The target was the mRNA interferase MazF from the Rhizobium/Agrobacterium group.

Target sequence: MKRGDVVTVILSSDLGKPRPAVVVQTDSMTESQLRTLLVCPITSFSSGPSIFRVPVEPTSTNGLKLQSEVMVDKISPASRQRIGDVIGTFDDVTMRRVERSMALALGFAG

Starting nanobody, numbered sequentially along the chain: QVQLVESGGGLVQAGGSLRLSCAASGRTFSIAIMGWFRQAPGKEREFVAAIFAESGNTYYADSVKGRFTISRDNAKNTVYLQMNSLKPEDTAVYYCAAVPFLVRRDEVEIEIYWGQGTQVTVSS

Modelled complex:
């Protein structure tokens, strides 16, 4: 499991239903014995334009089935025990868009 | 846990240059994101530039692209903002921000640390 991987995860807010998410933390932290990974959840439900949402199309390499959005404003820790399979990975272009959205989102936190 | 110390602000004429720096100190971990934001009087705080430690990638607001350059000294946990071709519109308080990924009880936590801000004033 590495940064940019698309995984299935059960977050506490999902009432036990798995959903896709992208791993956004550094690989050295992922290789540690930490109980959680930082992820951004992915949804197929569009909420309209937002700097906190990164639209992504499904591809054979990213493992998504539907037109989706990365929810950067919902970045959260996920328990390793609640992370299922790696279903794909994002390319560098998509990860740069996620990074840019994360940088912008920091200005509204805190 | 983390303290940000900013320097390099001041008064400069339009067309001039300034270099801001921001050093992180205290209990420093791998700092994933460092960046700069600014707030002009009566306006919302806006993003200026960021650098990501993992990828080395840099990101800029459209208003400063081509004029400002963010860089990082990884050994010192210090980020710099080189500001060239300054305009009166760049007048603002500039804030350094850092996101160390903190580890507590084998879990990763996200905290955002802000500097005190440094005034940049660009006169014509």
């Amino acid at each position: 499991m590495k940064r940019g991987d698309v995984v299935t995860v059960i977050l506490s807010s999902d009432l036990g239903k798995p959903r896709p998410a992208v791993v956004v933390q550094t690989d050295s932290m992922t290789e540690s014995q930490l109980r959680t990974l930082l992820v951004c959840p992915i949804t197929s439900f569009s909420s309209g334009p937002s700097i906190f949402r990164v639209p992504v199309e499904p591809t054979s390499t990213n493992g998504l089935k539907l037109q989706s959005e990365v929810m950067v404003d919902k970045i959260s820790p996920a328990s390793r025990q609640r992370i299922g399979d790696v279903i794909g990975t994002f390319d560098d272009v998509t990860m740069r868009r996620v990074e840019r959205s994360m940088a912008l989102a920091l200005g509204f936190a805190g | 846990q983390v303290q940000l110390v900013e320097s390099g602000g001041g008064l400069v004429q339009a067309g001039g240059s300034l270099r801001l720096s921001c050093a992180a100190s205290g209990r420093t971990f791998s700092i994933a994101i460092m960046g700069w934001f600014r707030q002009a009087p009566g306006k919302e705080r806006e993003f200026v530039a960021a650098i990501f430690a993992e990828s080395g990638n840099t990101y800029y607001a459209d208003s400063v692209k081509g004029r400002f350059t963010i860089s990082r000294d990884n050994a010192k946990n210090t980020v710099y903002l080189q500001m060239n071709s300054l305009k009166p519109e760049d007048t603002a308080v500039y804030y350094c921000a850092a996101v160390p990924f903190l580890v507590r009880r084998d879990e990763v936590e996200i905290e955002i640390y802000w500097g005190q801000g440094t005034q940049v004033t660009v006169s014509s």

All structures and effects on binding described here came from computation, and none was measured.

Step 1, Asn57Ile, pushed predicted binding downward. In the nanobody's CDR2, Asn57 had hydrogen-bonded to Arg96 and Glu99 on a MazF helix, while also resting against that arginine. An isoleucine side chain cannot form hydrogen bonds, which probably mattered beside these charged partners. The variant could not be placed on the target with confidence, and the starting sequence remained the working design.

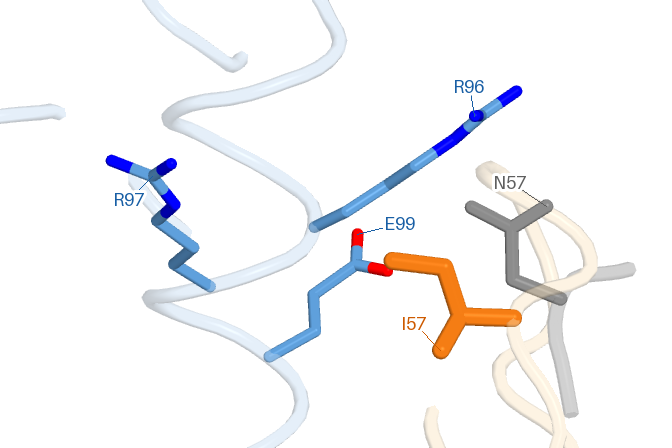
Asn57Ile is shown with the old side chain in gray, the new one in orange and target residues Arg96, Arg97 and Glu99 in blue. These views use one predicted model apiece and draw its polar contacts as dashes; some don't hold up in repeat predictions, and the text doesn't count them.

In step 2, swapping in Asn57Asp left the nanobody a weaker predicted binder. Aspartate has nearly the shape of asparagine and might have suited the target's Arg96, but it lacks the amide's hydrogen-bond donor and would bring a negative charge close to the target's Glu99. That explanation was only an inference, since no reliable complex emerged.

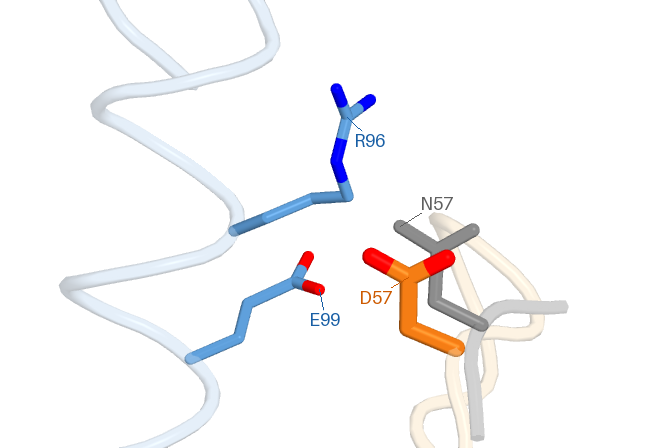
Asn57Asp is shown with target residues Arg96 and Glu99.

For step 3, Ile110Leu, the prediction in a word was worse. Ile110 in CDR3 had lain against the hydrophobic side chains of MazF Leu38 and Ile75. Leucine is similarly nonpolar but branches farther from the backbone, so the shape of the side chain may have mattered here. The variant's binding mode was too uncertain to confirm this.

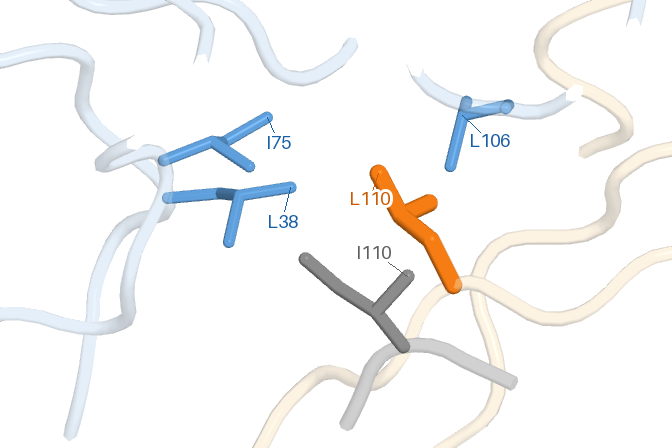
Ile110Leu is shown with target residues Leu38, Ile75 and Leu106.

Step 4, Ala32Trp, gave a predicted gain in affinity. Ala32 in CDR1 had made no consistent contact, whereas tryptophan reached Val24, Gln25, Leu38, Ile75 and Met102 of MazF. The large ring appeared to cover a mostly hydrophobic patch that alanine was too short to use.

Elsewhere, the binder's Glu54 gained a hydrogen bond to the target's Thr26. Binder residues Phe37 and Phe52 lost their packing on MazF Leu106 and Ala103, respectively, and the binder's Ser55 lost its hydrogen bond to MazF Glu99. Trp32 was carried into the working design.

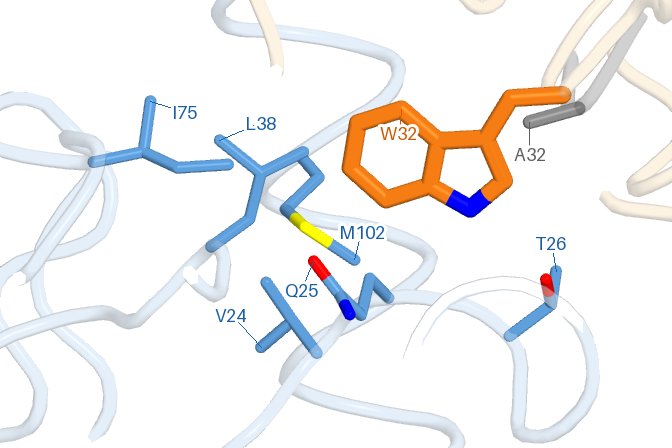
Ala32Trp is shown with target residues Val24, Gln25, Thr26, Leu38, Ile75 and Met102.

Step 5, Trp32Asn+Asn57Ser, moved modelled binding downward. Asn32 traded the tryptophan's broad packing for a hydrogen bond to the backbone of MazF Thr26. Ser57 still bonded to the target's Glu99 but no longer engaged Arg96. The nanobody also shifted: its Ile33, Phe37 and Phe47 met MazF Phe108, while the two phenylalanines gave up contacts with MazF Ala103, Leu104 and Gly107. Either mutation could have contributed, and neither was kept.

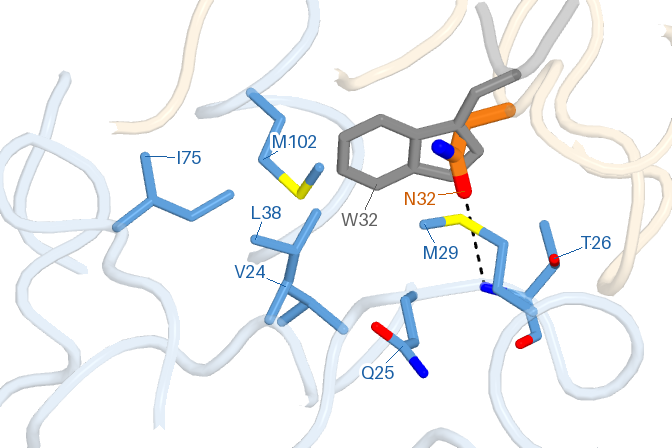
Trp32Asn is shown with target residues including Val24, Gln25, Thr26, Leu38, Ile75 and Met102.

With Phe52Arg in step 6, the nanobody became a much weaker predicted binder. Phe52 in CDR2 had rested on Glu99 and Met102 of the MazF helix. An arginine could in principle pair with that glutamate, but the model found no dependable placement for the variant. A flexible, charged side chain was probably a poor substitute for a flat ring against the methionine.

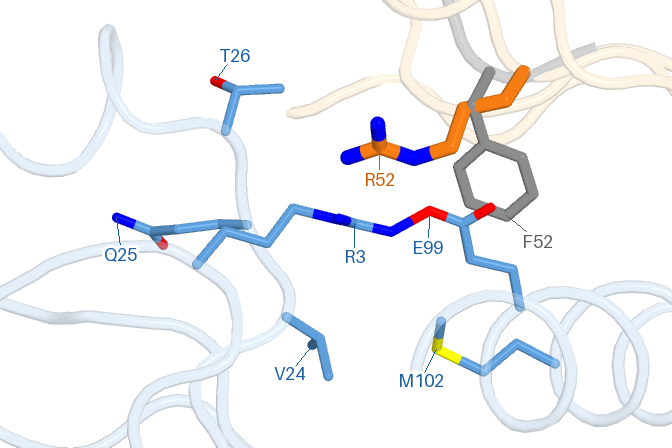
Phe52Arg is shown with target residues including Arg3, Glu99 and Met102.

The computed verdict on step 7, Ser55Glu, was better. In the working design, this CDR2 serine only grazed the target's Glu99. The longer glutamate reached MazF Arg3, lying against it and forming a salt bridge, which apparently helped to offset sitting near the like charge of Glu99. The binder's Phe37 also regained its contact with MazF Leu106, and its Glu54 picked up a hydrogen bond to MazF Ser28. Glu55 joined Trp32 in the working design.

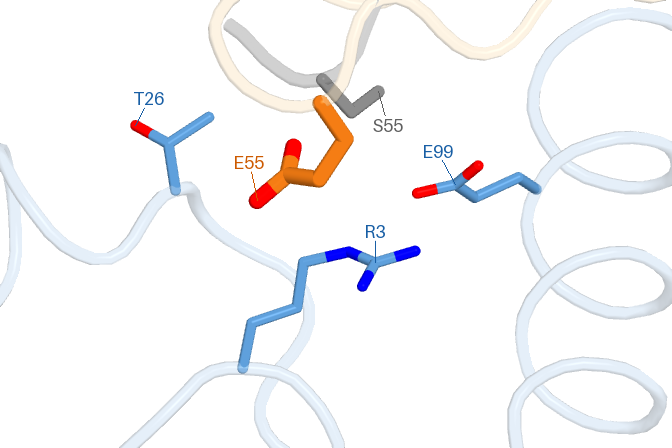
Ser55Glu is shown with target residues Arg3, Thr26 and Glu99.

Step 8, Trp32Asn+Glu55Ser, brought a large loss of predicted affinity. Asn32 merely brushed Val24 and Thr26 of MazF, leaving the patch under the former tryptophan largely unused. Ser55 hydrogen-bonded to the target's Glu99 but gave up the salt bridge with Arg3. The binder's Glu54 now lay against MazF Arg3, though it also came near the like-charged Asp27 and lost its bond to Ser28. Binder residues Phe37 and Ile112 lost packing as well. The pair removed both earlier improvements at once, so the cost could not be divided between them.

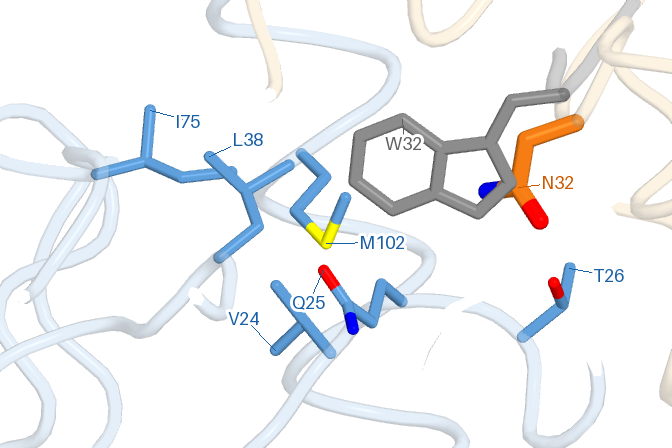
Trp32Asn is shown with target residues Val24, Gln25, Thr26, Leu38, Ile75 and Met102.

In step 9, Tyr59Asn+Asp106Tyr drove expected binding sharply downward. Tyr59 in CDR2 had stretched across MazF Arg96, Glu99 and Arg100 and hydrogen-bonded to the glutamate. Asp106 in CDR3 had leaned on MazF Arg35, with a hydrogen bond between their backbones. Asparagine offers much less surface than tyrosine, and the second mutation removed a negative charge beside an arginine. Both were plausible costs, but the variant had no trustworthy pose in which to examine them.

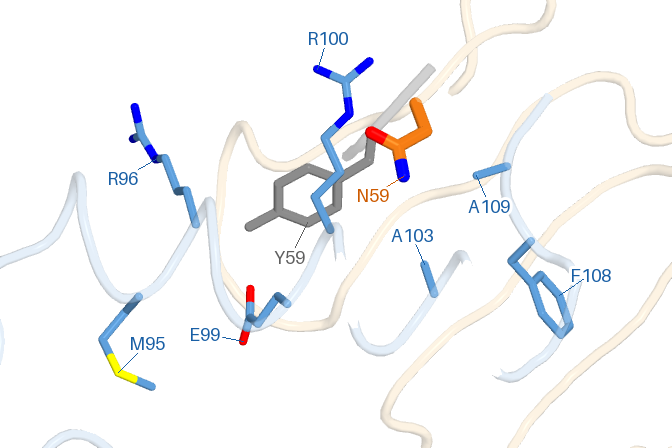
Tyr59Asn is shown with target residues including Arg96, Glu99, Arg100 and Ala103.

Introducing Ala50Tyr+Phe101Leu in step 10 made for a far weaker binder in the prediction. Ala50 in CDR2 had only just reached MazF Ala103, while Phe101 in CDR3 had covered MazF Gln25, Thr26 and Met29. Tyrosine may have crowded the target's helix, and leucine may have covered less than the aromatic ring did. The model could not settle on a complex, and the two effects remained unseparated.

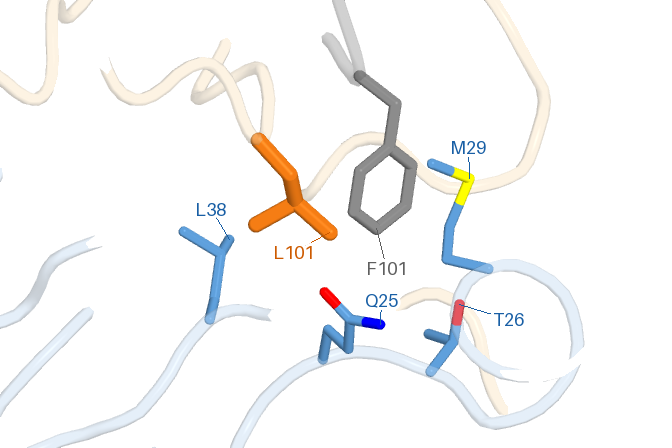
Phe101Leu is shown with target residues Gln25, Thr26, Met29 and Leu38, with the variant laid onto the earlier design's pose.

Step 11, Tyr59Asp, was predicted to be, in short, much worse. This time the tyrosine was replaced alone, and again no convincing pose resulted. Although MazF Arg96 and Arg100 might attract an aspartate, it would also sit near MazF Glu99 and could not reproduce the ring's packing. The failure of both short replacements suggested that the tyrosine's reach and surface mattered.

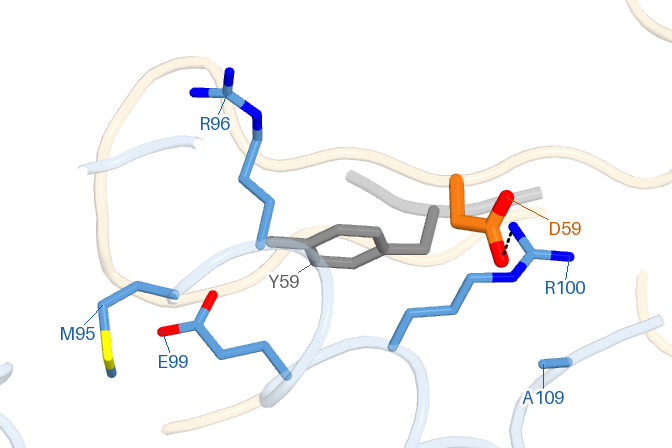
Tyr59Asp is shown with target residues including Arg96, Glu99 and Arg100.

The step 12 variant, Ile33Leu, showed a large drop in computed affinity. Ile33 in CDR1 had made only light contact with MazF Leu106, and leucine actually packed against it more fully. However, the neighboring Trp32 lost its contact with the target's Gln25, and the binder's Tyr60 lost a backbone hydrogen bond to the target's Arg100. The change in branching may have disturbed how the nanobody sat, but these contacts did not fully explain the size of the drop.

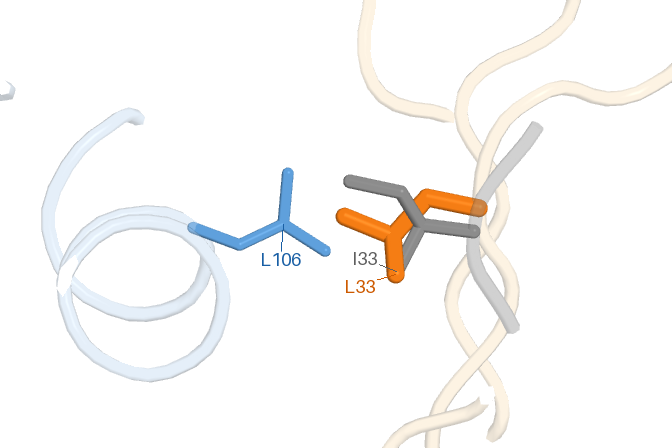
Ile33Leu is shown with target residue Leu106.

Trp32Pro, in step 13, sent predicted binding steeply downward. Proline could hardly span the MazF surface formed by Val24, Gln25, Leu38, Ile75 and Met102, and its constrained backbone may also have altered CDR1. The resulting complex was too uncertain for its contacts to be read.

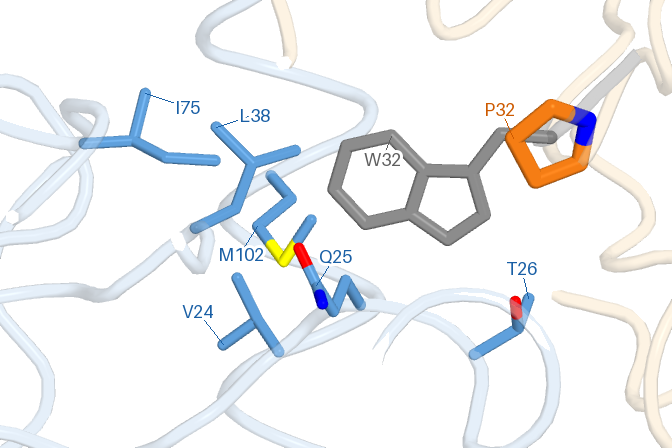
Trp32Pro is shown with target residues Val24, Gln25, Thr26, Leu38, Ile75 and Met102.

In step 14, Trp32Ile+Ala53Glu left the nanobody a much poorer modelled binder. Isoleucine kept position 32 hydrophobic but was considerably smaller than tryptophan. Ala53 in CDR2 had been in marginal contact with MazF Thr26, and glutamate added bulk and charge next to the binder's own Glu54 and Glu55. No credible pose was obtained. The outcome was consistent with a need for a large ring at position 32, although Glu53 could also have been responsible.

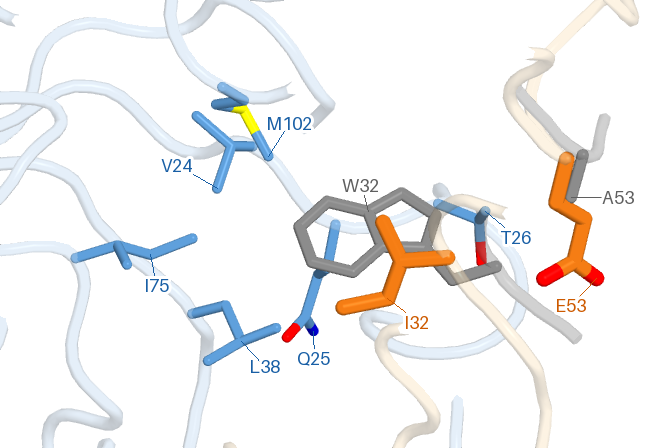
Trp32Ile+Ala53Glu is shown with target residues Val24, Gln25, Thr26, Leu38, Ile75 and Met102.

For step 15, Asn57Gln, the one-word forecast was worse. Glutamine kept the amide and added a methylene, yet it only skimmed MazF Arg96 and Glu99, where asparagine had formed hydrogen bonds. The binder's Glu55 also stopped packing on the target's Arg3, and its Ile112 lost the target's Ala109. The site seemed to depend on the length of the side chain as well as its chemistry.

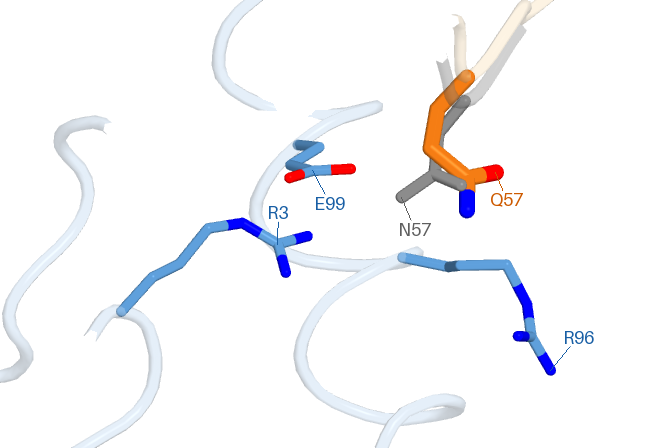
Asn57Gln is shown with target residues Arg3, Arg96 and Glu99.

Step 16, Ala50Phe, produced a heavy loss of predicted affinity. The alanine's faint contact with MazF Ala103 might have suggested room to grow, but the phenylalanine variant could not be confidently positioned. As with tyrosine in step 10, the ring probably needed more space than was available against the helix.

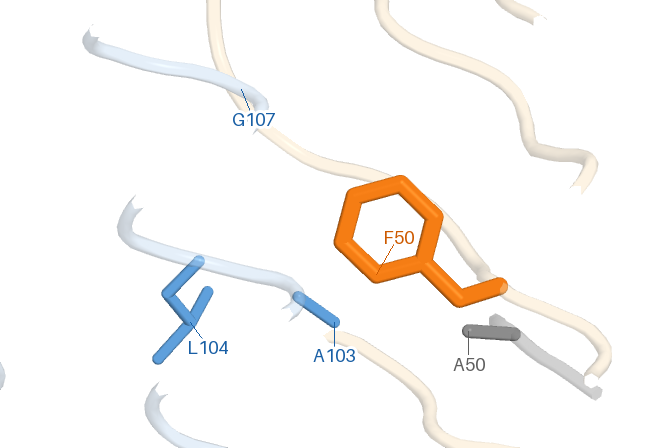
Ala50Phe is shown with target residues Ala103, Leu104 and Gly107.

Step 17, Asn57Trp, pushed computed binding far downward. It put a bulky ring in place of the small amide that had bonded to MazF Arg96 and Glu99, and the model gave no reliable arrangement. Together with the other replacements at this position, it suggested a polar site closely matched to asparagine.

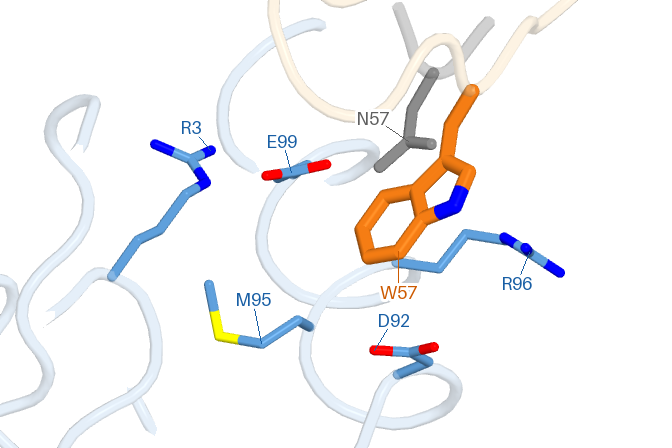
Asn57Trp is shown with target residues including Arg3, Arg96 and Glu99.

Swapping in Val103Ile+Arg105Gly in step 18 made the nanobody a much stronger predicted binder. Both positions lay in CDR3. Ile103 packed against MazF Leu34, as valine had. Arg105 had sat at the edge of contact with MazF Arg35, whereas Gly105 lightly touched MazF Leu34. Nearby, the binder's Asp106 formed a salt bridge with the target's Arg35, and its Val108 gained packing on the target's Met29 and Leu37.

Removing a positive charge near MazF Arg35, adding flexibility and enlarging the hydrophobic side chain could each have helped the loop settle, but neither mutation was tested alone. The gain came even though the binder's Ile110 lost contact with MazF Leu38 and its Glu55 lost the salt bridge to MazF Arg3, while also moving clear of the like-charged Glu99. Both mutations were kept.

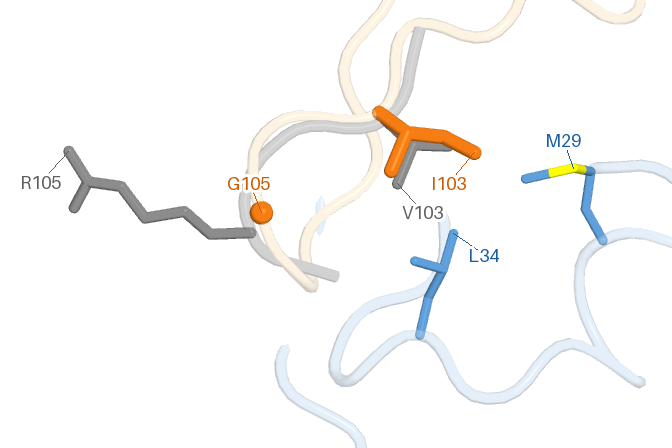
Val103Ile+Arg105Gly is shown with target residues Met29 and Leu34.

The best design overall was Ala32Trp+Ser55Glu+Val103Ile+Arg105Gly, which had a confidently modelled interface and was predicted to bind far better than the starting nanobody.

Final sequence: QVQLVESGGGLVQAGGSLRLSCAASGRTFSIWIMGWFRQAPGKEREFVAAIFAEEGNTYYADSVKGRFTISRDNAKNTVYLQMNSLKPEDTAVYYCAAVPFLIRGDEVEIEIYWGQGTQVTVSS

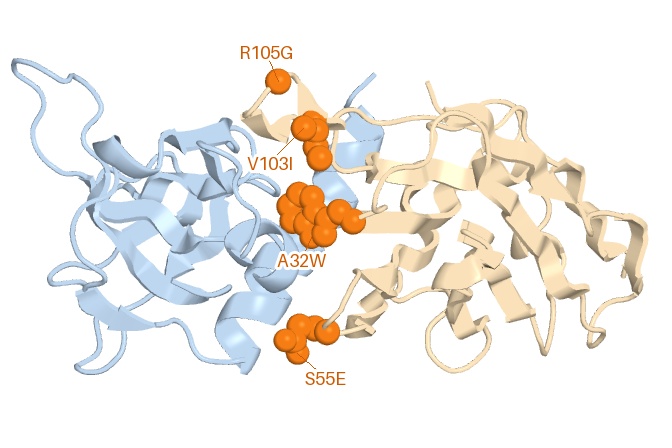
The final complex is shown with the target in pale blue, the binder in pale orange and the side chains that differ from the start as orange spheres.

The predictions favored broad nonpolar coverage at the center of the interface. A large aromatic side chain at binder position 32 suited the MazF patch of Val24, Gln25, Leu38, Ile75 and Met102, with the binder's Phe101 and Ile110 alongside. Along the target's helix from Glu99 to Gly107, binder residues Ile33, Phe37, Phe47, Phe52, Val99 and Ile112 supplied further packing. Around MazF Leu34 to Leu38, the favored CDR3 combined hydrophobic Ile103 and Val108, backbone hydrogen bonds and Gly105, with acidic Asp106 and Glu107 facing the target's Arg35.

On the charged part of the target, the predictions favored the binder's Asn57 and Tyr59 against MazF Arg96, Glu99 and Arg100, and a glutamate at binder position 55 near MazF Arg3. They disfavored shrinking the aromatic residues at binder positions 32 and 59, putting arginine at 52, placing a ring at 50 or 57, and adding acids at 57 or 59. Even conservative changes, such as leucine for the binder's Ile33 or Ile110 and glutamine for its Asn57, were predicted to weaken binding.